Student: The target is the sensory/regulatory protein RpfC from Opitutae, possibly just one domain of it: MTPSVSTPLPAVAPSPTARRGLQVLYAEDLPELRQLMRLVLTPEGHDLEAVADGSLALARLQEPSARFDLLITDHHMPVMNGLDLVRAVRRLPFAGRIIVFSSELDPQVYDAYVDLRVDQVLAKPVRPAALRRLIADLFPAPAPA

The starting design is a 78-residue minibinder: QKLSKKEKQELFEFELKQEIKKDLIENVGGFSAKQLEILIKMVKNADFSDASEEEQIKIKLTLEVLEEIYNEQKKKEQ

This is the structural model for those sequences.
């Protein structure tokens, strides 16, 4: 179930019932893509911190003050790729959700992400509407008391 | 009744564009013209059809500012 949502979802309007103000860490080596992600997520009310590779993401998650709800990482990155990053993160008390972006996956790599309980592997190119819908589905607004 | 509805909207968009310009300079001020060109293409091709009217105004203004920054950077590289 978790990584089975790799196919694009239909575009829908942003849901006002989705949780806002998520703290998001994004590992992506291309600065243009880091800036594009800021444009995609900040109108949704999320706070994005973007880093250039997996080792920087890991260092950030190891800080005692780190409070991230969501890790988004590319699979292919220099220094520390997405799979190595997720393996390291799973050794931390990280309770957030994990999304992986990949243009192509070897079945063994895909199975490794499943074993690591990644919430979603999204096929590249990732569309803003599909990503925003996935995040809203992963983080629904709390039910009224 | 100091400002019309249209004048309030124009003021809002002007102020928003200034905020966008300040933020973008901090984030992309070190980009090469090539990097800016790539980013502009990505934003133009991205599917924001799910965005609210206000968010689509922000995206439009962001593209305008990016194009301004790109043109300035391109002149510097010539």

Where do they meet?

Tutor: Mostly along target helices. The target offers a hydrophobic surface of L33, L36, L39, V40 and P128, with P31 and E32 toward one end and P43, E44 and R132 toward the other. The binder covers it with three helices and their connecting loops. Every structure and outcome we discuss is a computed prediction, with no binding measurement behind it. Each step modifies the parent, meaning the best design so far.

Student: What consequence does the replacement D50S have for binding?

Tutor: Binding is predicted to weaken. In a binder loop, D50 rests against target A129 and forms a salt bridge with target R132. With serine, the complex has no reliable pose. A neutral side chain cannot keep that charge pairing, which plausibly explains the loss.

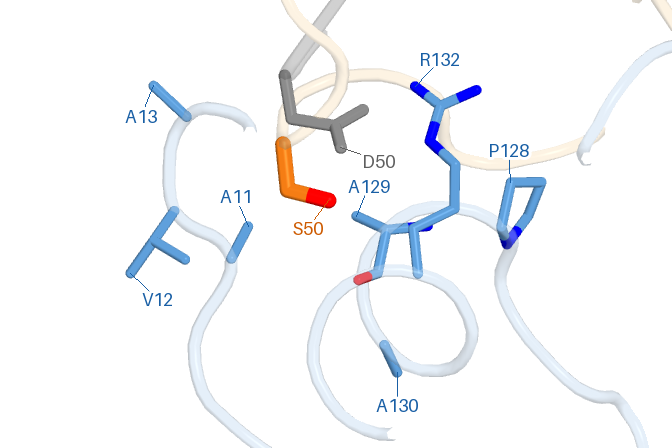
D50S near target A129 and R132, with the old side chain gray, the new one orange and target residues blue. Each close-up shows one of several predicted models, with close polar atoms joined by dashes; the discussion ignores those that don't recur across predictions.

Student: Would ordering E55R give me a better binder than I have now?

Tutor: No, a worse one is predicted. E55, on binder helix 3, touches target P43 and lies near the like charge of target E44. Arginine looks complementary, yet the variant cannot be placed with confidence, and the contacts do not explain why.

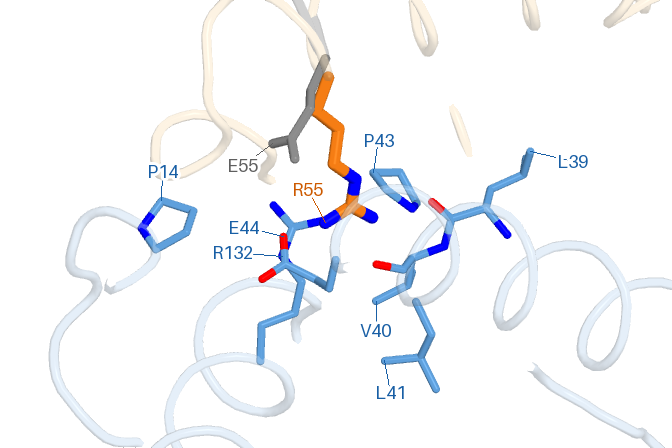
E55R beside target P43, E44 and R132.

Student: What does L39Y do to affinity?

Tutor: It lowers predicted affinity. The binder's L39, on helix 2, nestles against target Q35 and L36, while the tyrosine variant has no dependable placement. A bulky ring with a hydroxyl may fit poorly in leucine's space.

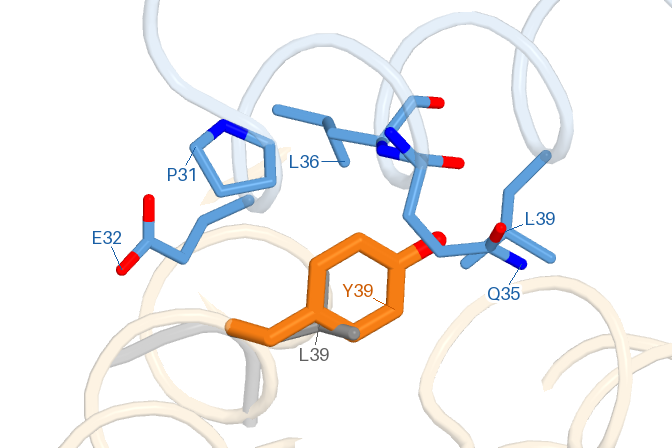
L39Y with target Q35 and L36.

Student: How does F31W affect binding?

Tutor: Binding is expected to strengthen, and this becomes the parent. Both rings, in the loop after binder helix 1, lie against target P31 and E32. Since the partners stay the same, tryptophan's broader face may simply cover them better.

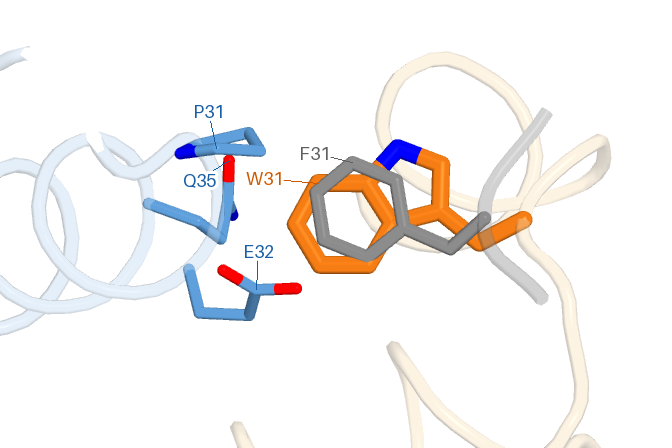
F31W with target P31, E32 and Q35.

Student: Would M42S with A46L give me a better binder?

Tutor: No, a far worse one by prediction, with no trustworthy pose. In the parent, M42 on helix 2 meets target E32 and L33, and loop residue A46 meets target P128. Serine may give up hydrophobic contact, or leucine may crowd the proline, but this step cannot separate the two.

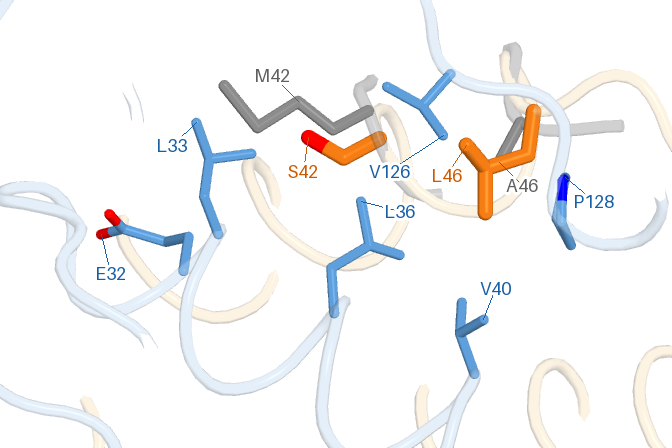
M42S and A46L with target E32, L33, L36 and P128.

Student: What do F48A and E55D together do to affinity?

Tutor: They lower computed affinity sharply, leaving the binding arrangement uncertain. The parent's loop residue F48 leans on target V40, and its E55 on target P43. Alanine removes the ring, while aspartate shortens the side chain and keeps the same charge as target E44. Either could be costly.

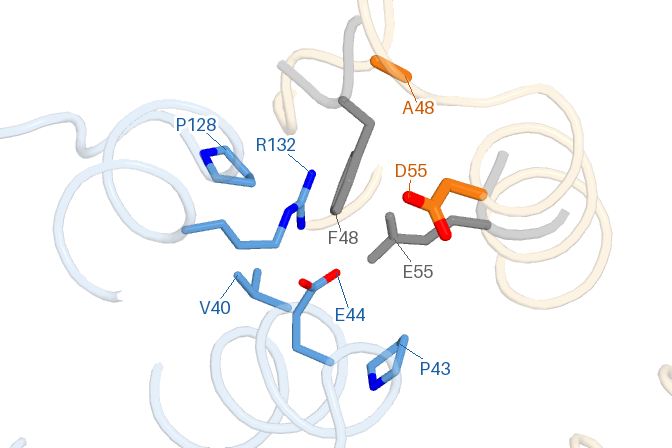
F48A and E55D with target V40, P43 and E44.

Student: What happens to binding with N27K and E55D?

Tutor: It is predicted to become much weaker, again without a convincing pose. N27, on binder helix 1, only grazes target Q35 and R38, and a lysine there might be repelled by that arginine. E55D appears in both of these large losses, which makes it a suspect, though neither step isolates it.

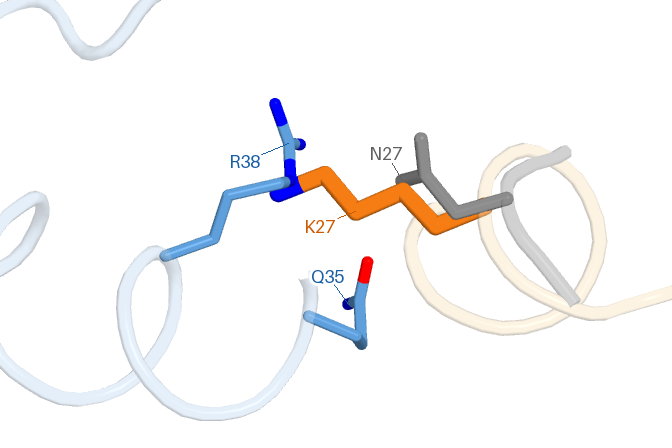
N27K near target Q35 and R38.

Student: Would ordering I38R get me a better binder?

Tutor: Yes, a better one is predicted, and it is carried forward. Isoleucine on binder helix 2 sits against target E32 but offers nothing to its charge. Arginine keeps the contact and adds a salt bridge, the likely source of the gain.

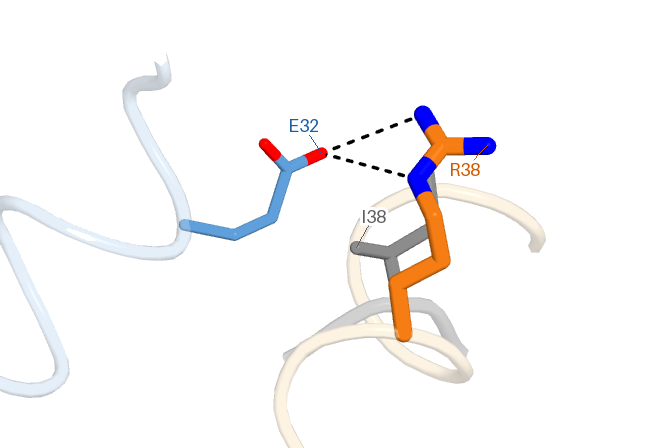
I38R beside target E32.

Student: What does R38L then do to affinity?

Tutor: It lowers modelled affinity, so the binder keeps R38. Leucine still touches target E32, but the salt bridge disappears. Two hydrophobic side chains now trail arginine here, supporting the idea that charge pairing matters.

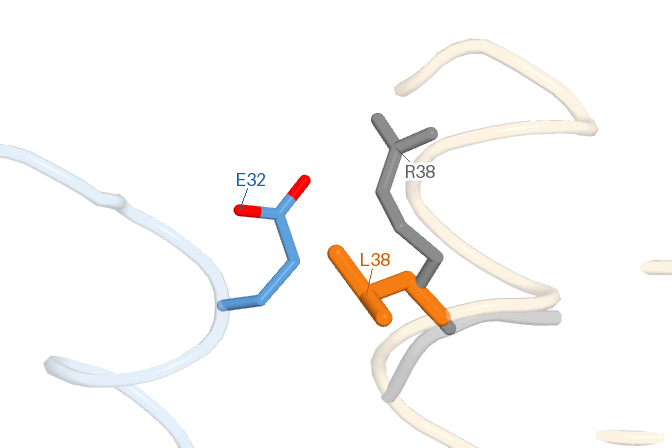
R38L beside target E32.

Student: What consequence does V43A have?

Tutor: Predicted binding becomes weaker. V43, on binder helix 2, only brushes target L36 and L39, and alanine does likewise, so the contacts leave the loss unexplained. Valine might help support the binder's own fold.

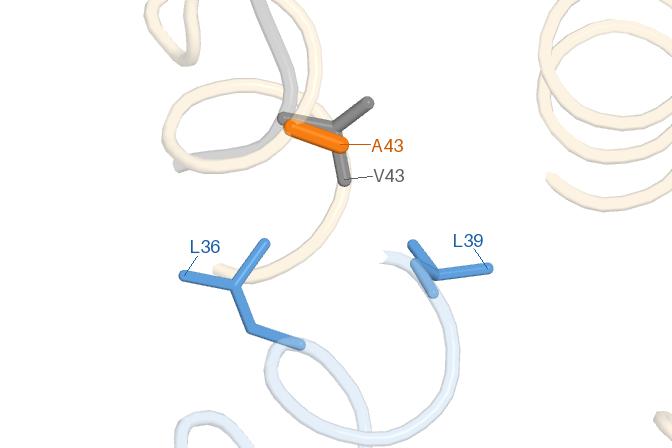
V43A near target L36 and L39.

Student: Would E55Q be an improvement on the parent?

Tutor: No, an equivalent binder is predicted, and the parent stays. Glutamine preserves the contact with target P43 and exchanges the like-charge encounter with target E44 for a hydrogen bond. That looks favorable, but a hydrogen bond competing with water may be worth little.

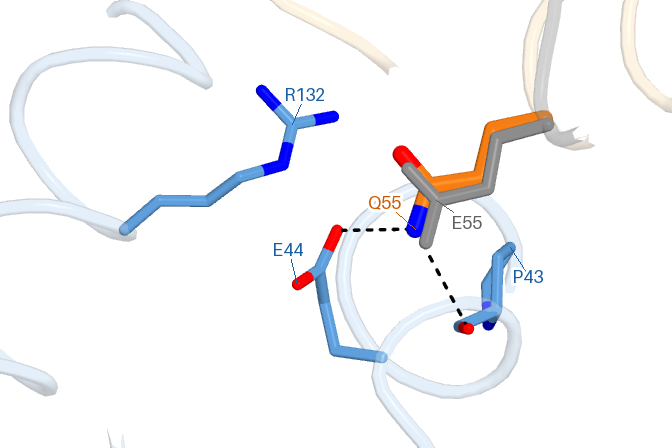
E55Q with target P43, E44 and R132.

Student: How does affinity respond to W31L?

Tutor: It is expected to fall. Leucine still reaches target P31 and E32, and binder M42 even gains contact with target L36. Tryptophan nevertheless outperforms both leucine and phenylalanine, suggesting that this patch rewards a large, flat surface.

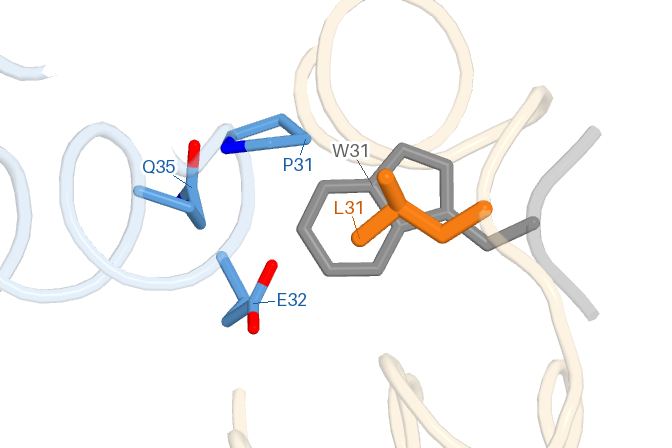
W31L with target P31, E32 and Q35.

Student: What does L39T mean for binding?

Tutor: Much weaker binding is predicted. The parent's L39 fits against target E32, Q35 and L36, whereas the threonine variant finds no credible pose. With both a smaller polar residue and the larger tyrosine doing worse, leucine's size and hydrophobicity seem well matched to this spot.

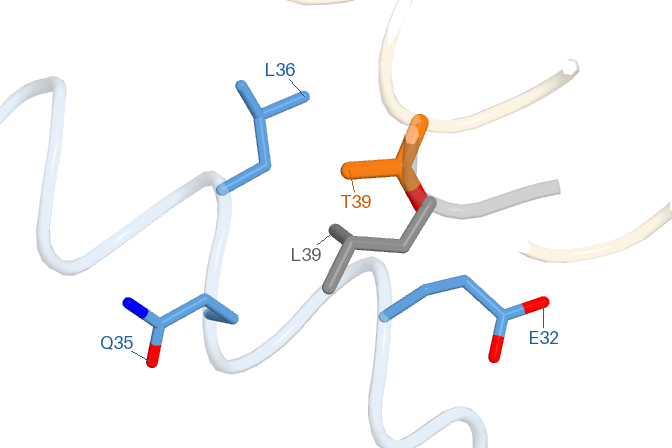
L39T with target E32, Q35 and L36.

Student: Would ordering A51W with E54R give me a better binder?

Tutor: Yes, according to the prediction, and both enter the parent. Binder loop residue A51 scarcely reaches target R132, but tryptophan spreads across target V40, P128 and R132, while binder F48 loses its contact with V40. Position 54, on binder helix 3, has no consistent target contact before or after. The added ring is the more visible explanation, though its effect is not isolated.

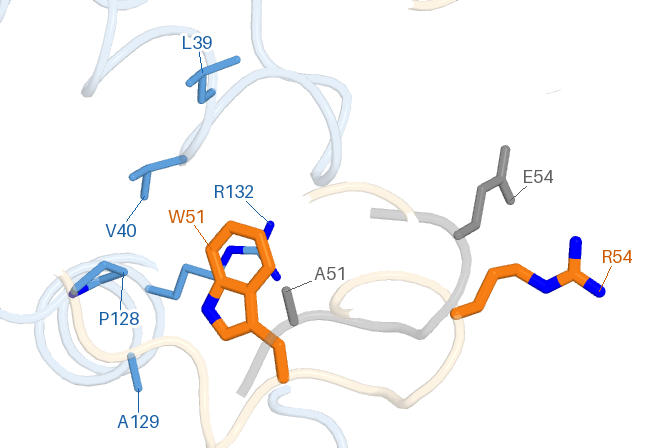
A51W and E54R with target V40, P128 and R132.

Student: What do Q1H and E55Q do to affinity?

Tutor: Nothing meaningful; predicted affinity holds steady, and neither is kept. The binder's first residue makes no lasting target contact either way. In this parent, E55 forms a salt bridge with target R132 while lying near target E44. Glutamine instead touches target P43 and hydrogen-bonds to its backbone.

The nearby loop adjusts too. Binder F48 trades target P128 for V40, binder D50 loses target A129 but gains a backbone hydrogen bond with target R132, and binder W51 hydrogen-bonds to target E44. The gains and losses may cancel.

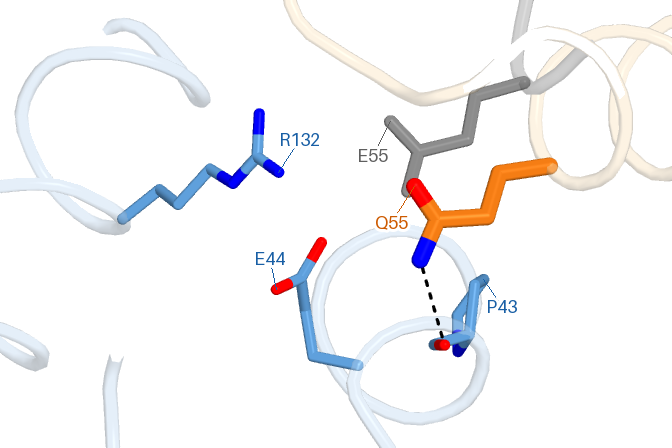
E55Q with target P43, E44 and R132.

Student: What consequence do A46G and E53Q have?

Tutor: Modelled binding becomes far weaker. Glycine loses the contact that binder A46 makes with target P128, while position 53, on binder helix 3, has no regular target partner in either form. Losing a methyl group and loosening the loop could explain this, although E53Q may contribute.

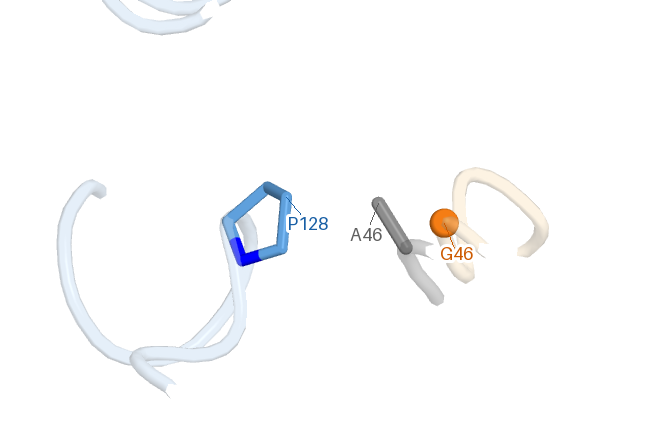
A46G beside target P128.

Student: Would M42L with E55K make a better binder?

Tutor: Yes, a better one is expected, and the pair is carried forward. Leucine keeps methionine's contacts with target E32 and L33. Lysine gives up the salt bridge to target R132, but touches target P43 and turns the like-charge encounter with target E44 into a salt bridge.

Meanwhile, binder D50 pairs with target R132, binder F48 regains target V40, and binder W51 loses target P128 but hydrogen-bonds to target E44. Better charge matching is plausible, but neither replacement is isolated. Arginine at 55 does worse in an earlier parent, so positive charge alone is not a sufficient explanation.

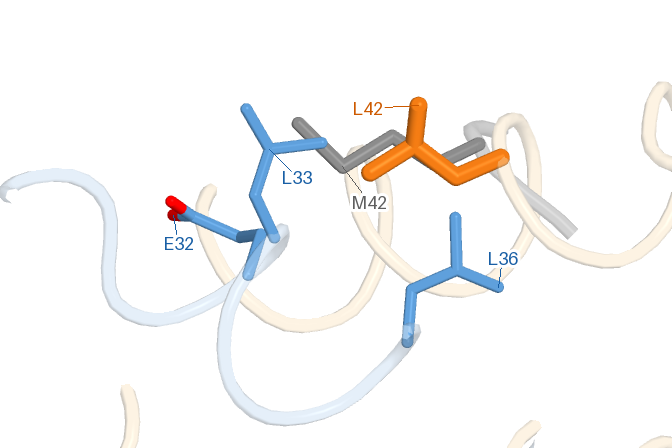
M42L with target E32, L33 and L36.

Student: What do F48D and W51R do to affinity?

Tutor: They greatly lower predicted affinity. At binder position 48, aspartate exchanges contacts with target V40 and P128 for a salt bridge with target R132. At binder position 51, arginine still touches target P43 and R132 and forms a salt bridge with target E44, but loses V40 and brings like charge near R132. Binder L42 gains target L36. The new salt bridges apparently cannot make up for removing both rings from a hydrophobic patch.

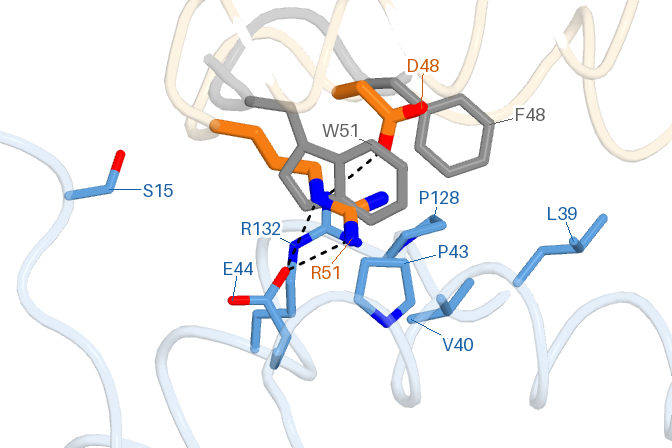
F48D and W51R with target V40, P43, E44, P128 and R132.

Student: Which design is best overall?

Tutor: The one carrying F31W, I38R, M42L, A51W, E54R and E55K. It is predicted to be far better than the start, with a confidently modelled interface: QKLSKKEKQELFEFELKQEIKKDLIENVGGWSAKQLERLIKLVKNADFSDWSERKQIKIKLTLEVLEEIYNEQKKKEQ

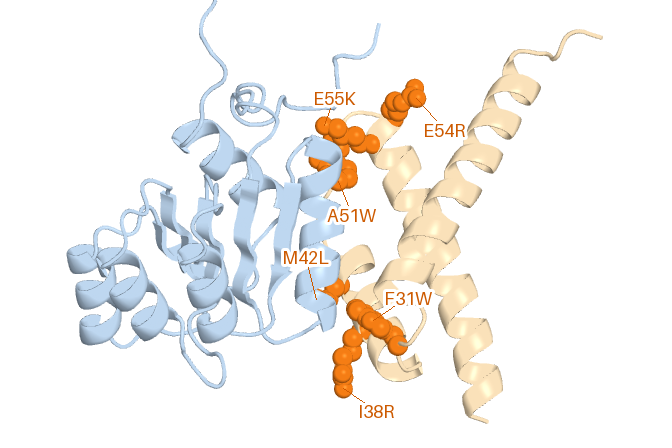
The final complex, with the target pale blue, the binder pale orange and side chains that differ from the start as orange spheres.

Student: So what does this target want from a binder?

Tutor: The predictions favor hydrophobic coverage flanked by matched charges. Around target P31 and E32, they prefer a broad ring at binder position 31 and arginine at 38. Along target L33 to L36, they favor leucine at binder position 39 and accept leucine or methionine at 42. Over target V40 and P128, the best design places a small A46 and aromatic F48 and W51. Binder D50 pairs with target R132, and binder K55 with target E44, though lysine's benefit is seen only alongside M42L.

The predictions argue against shrinking binder W31 or V43, putting tyrosine or threonine at binder position 39, or removing the charge from binder R38 or D50. Paired replacements also cast doubt on serine at 42, glycine or leucine at 46, and aspartate at 55, and they disfavor giving up the binder's rings at 48 and 51, even in exchange for salt bridges.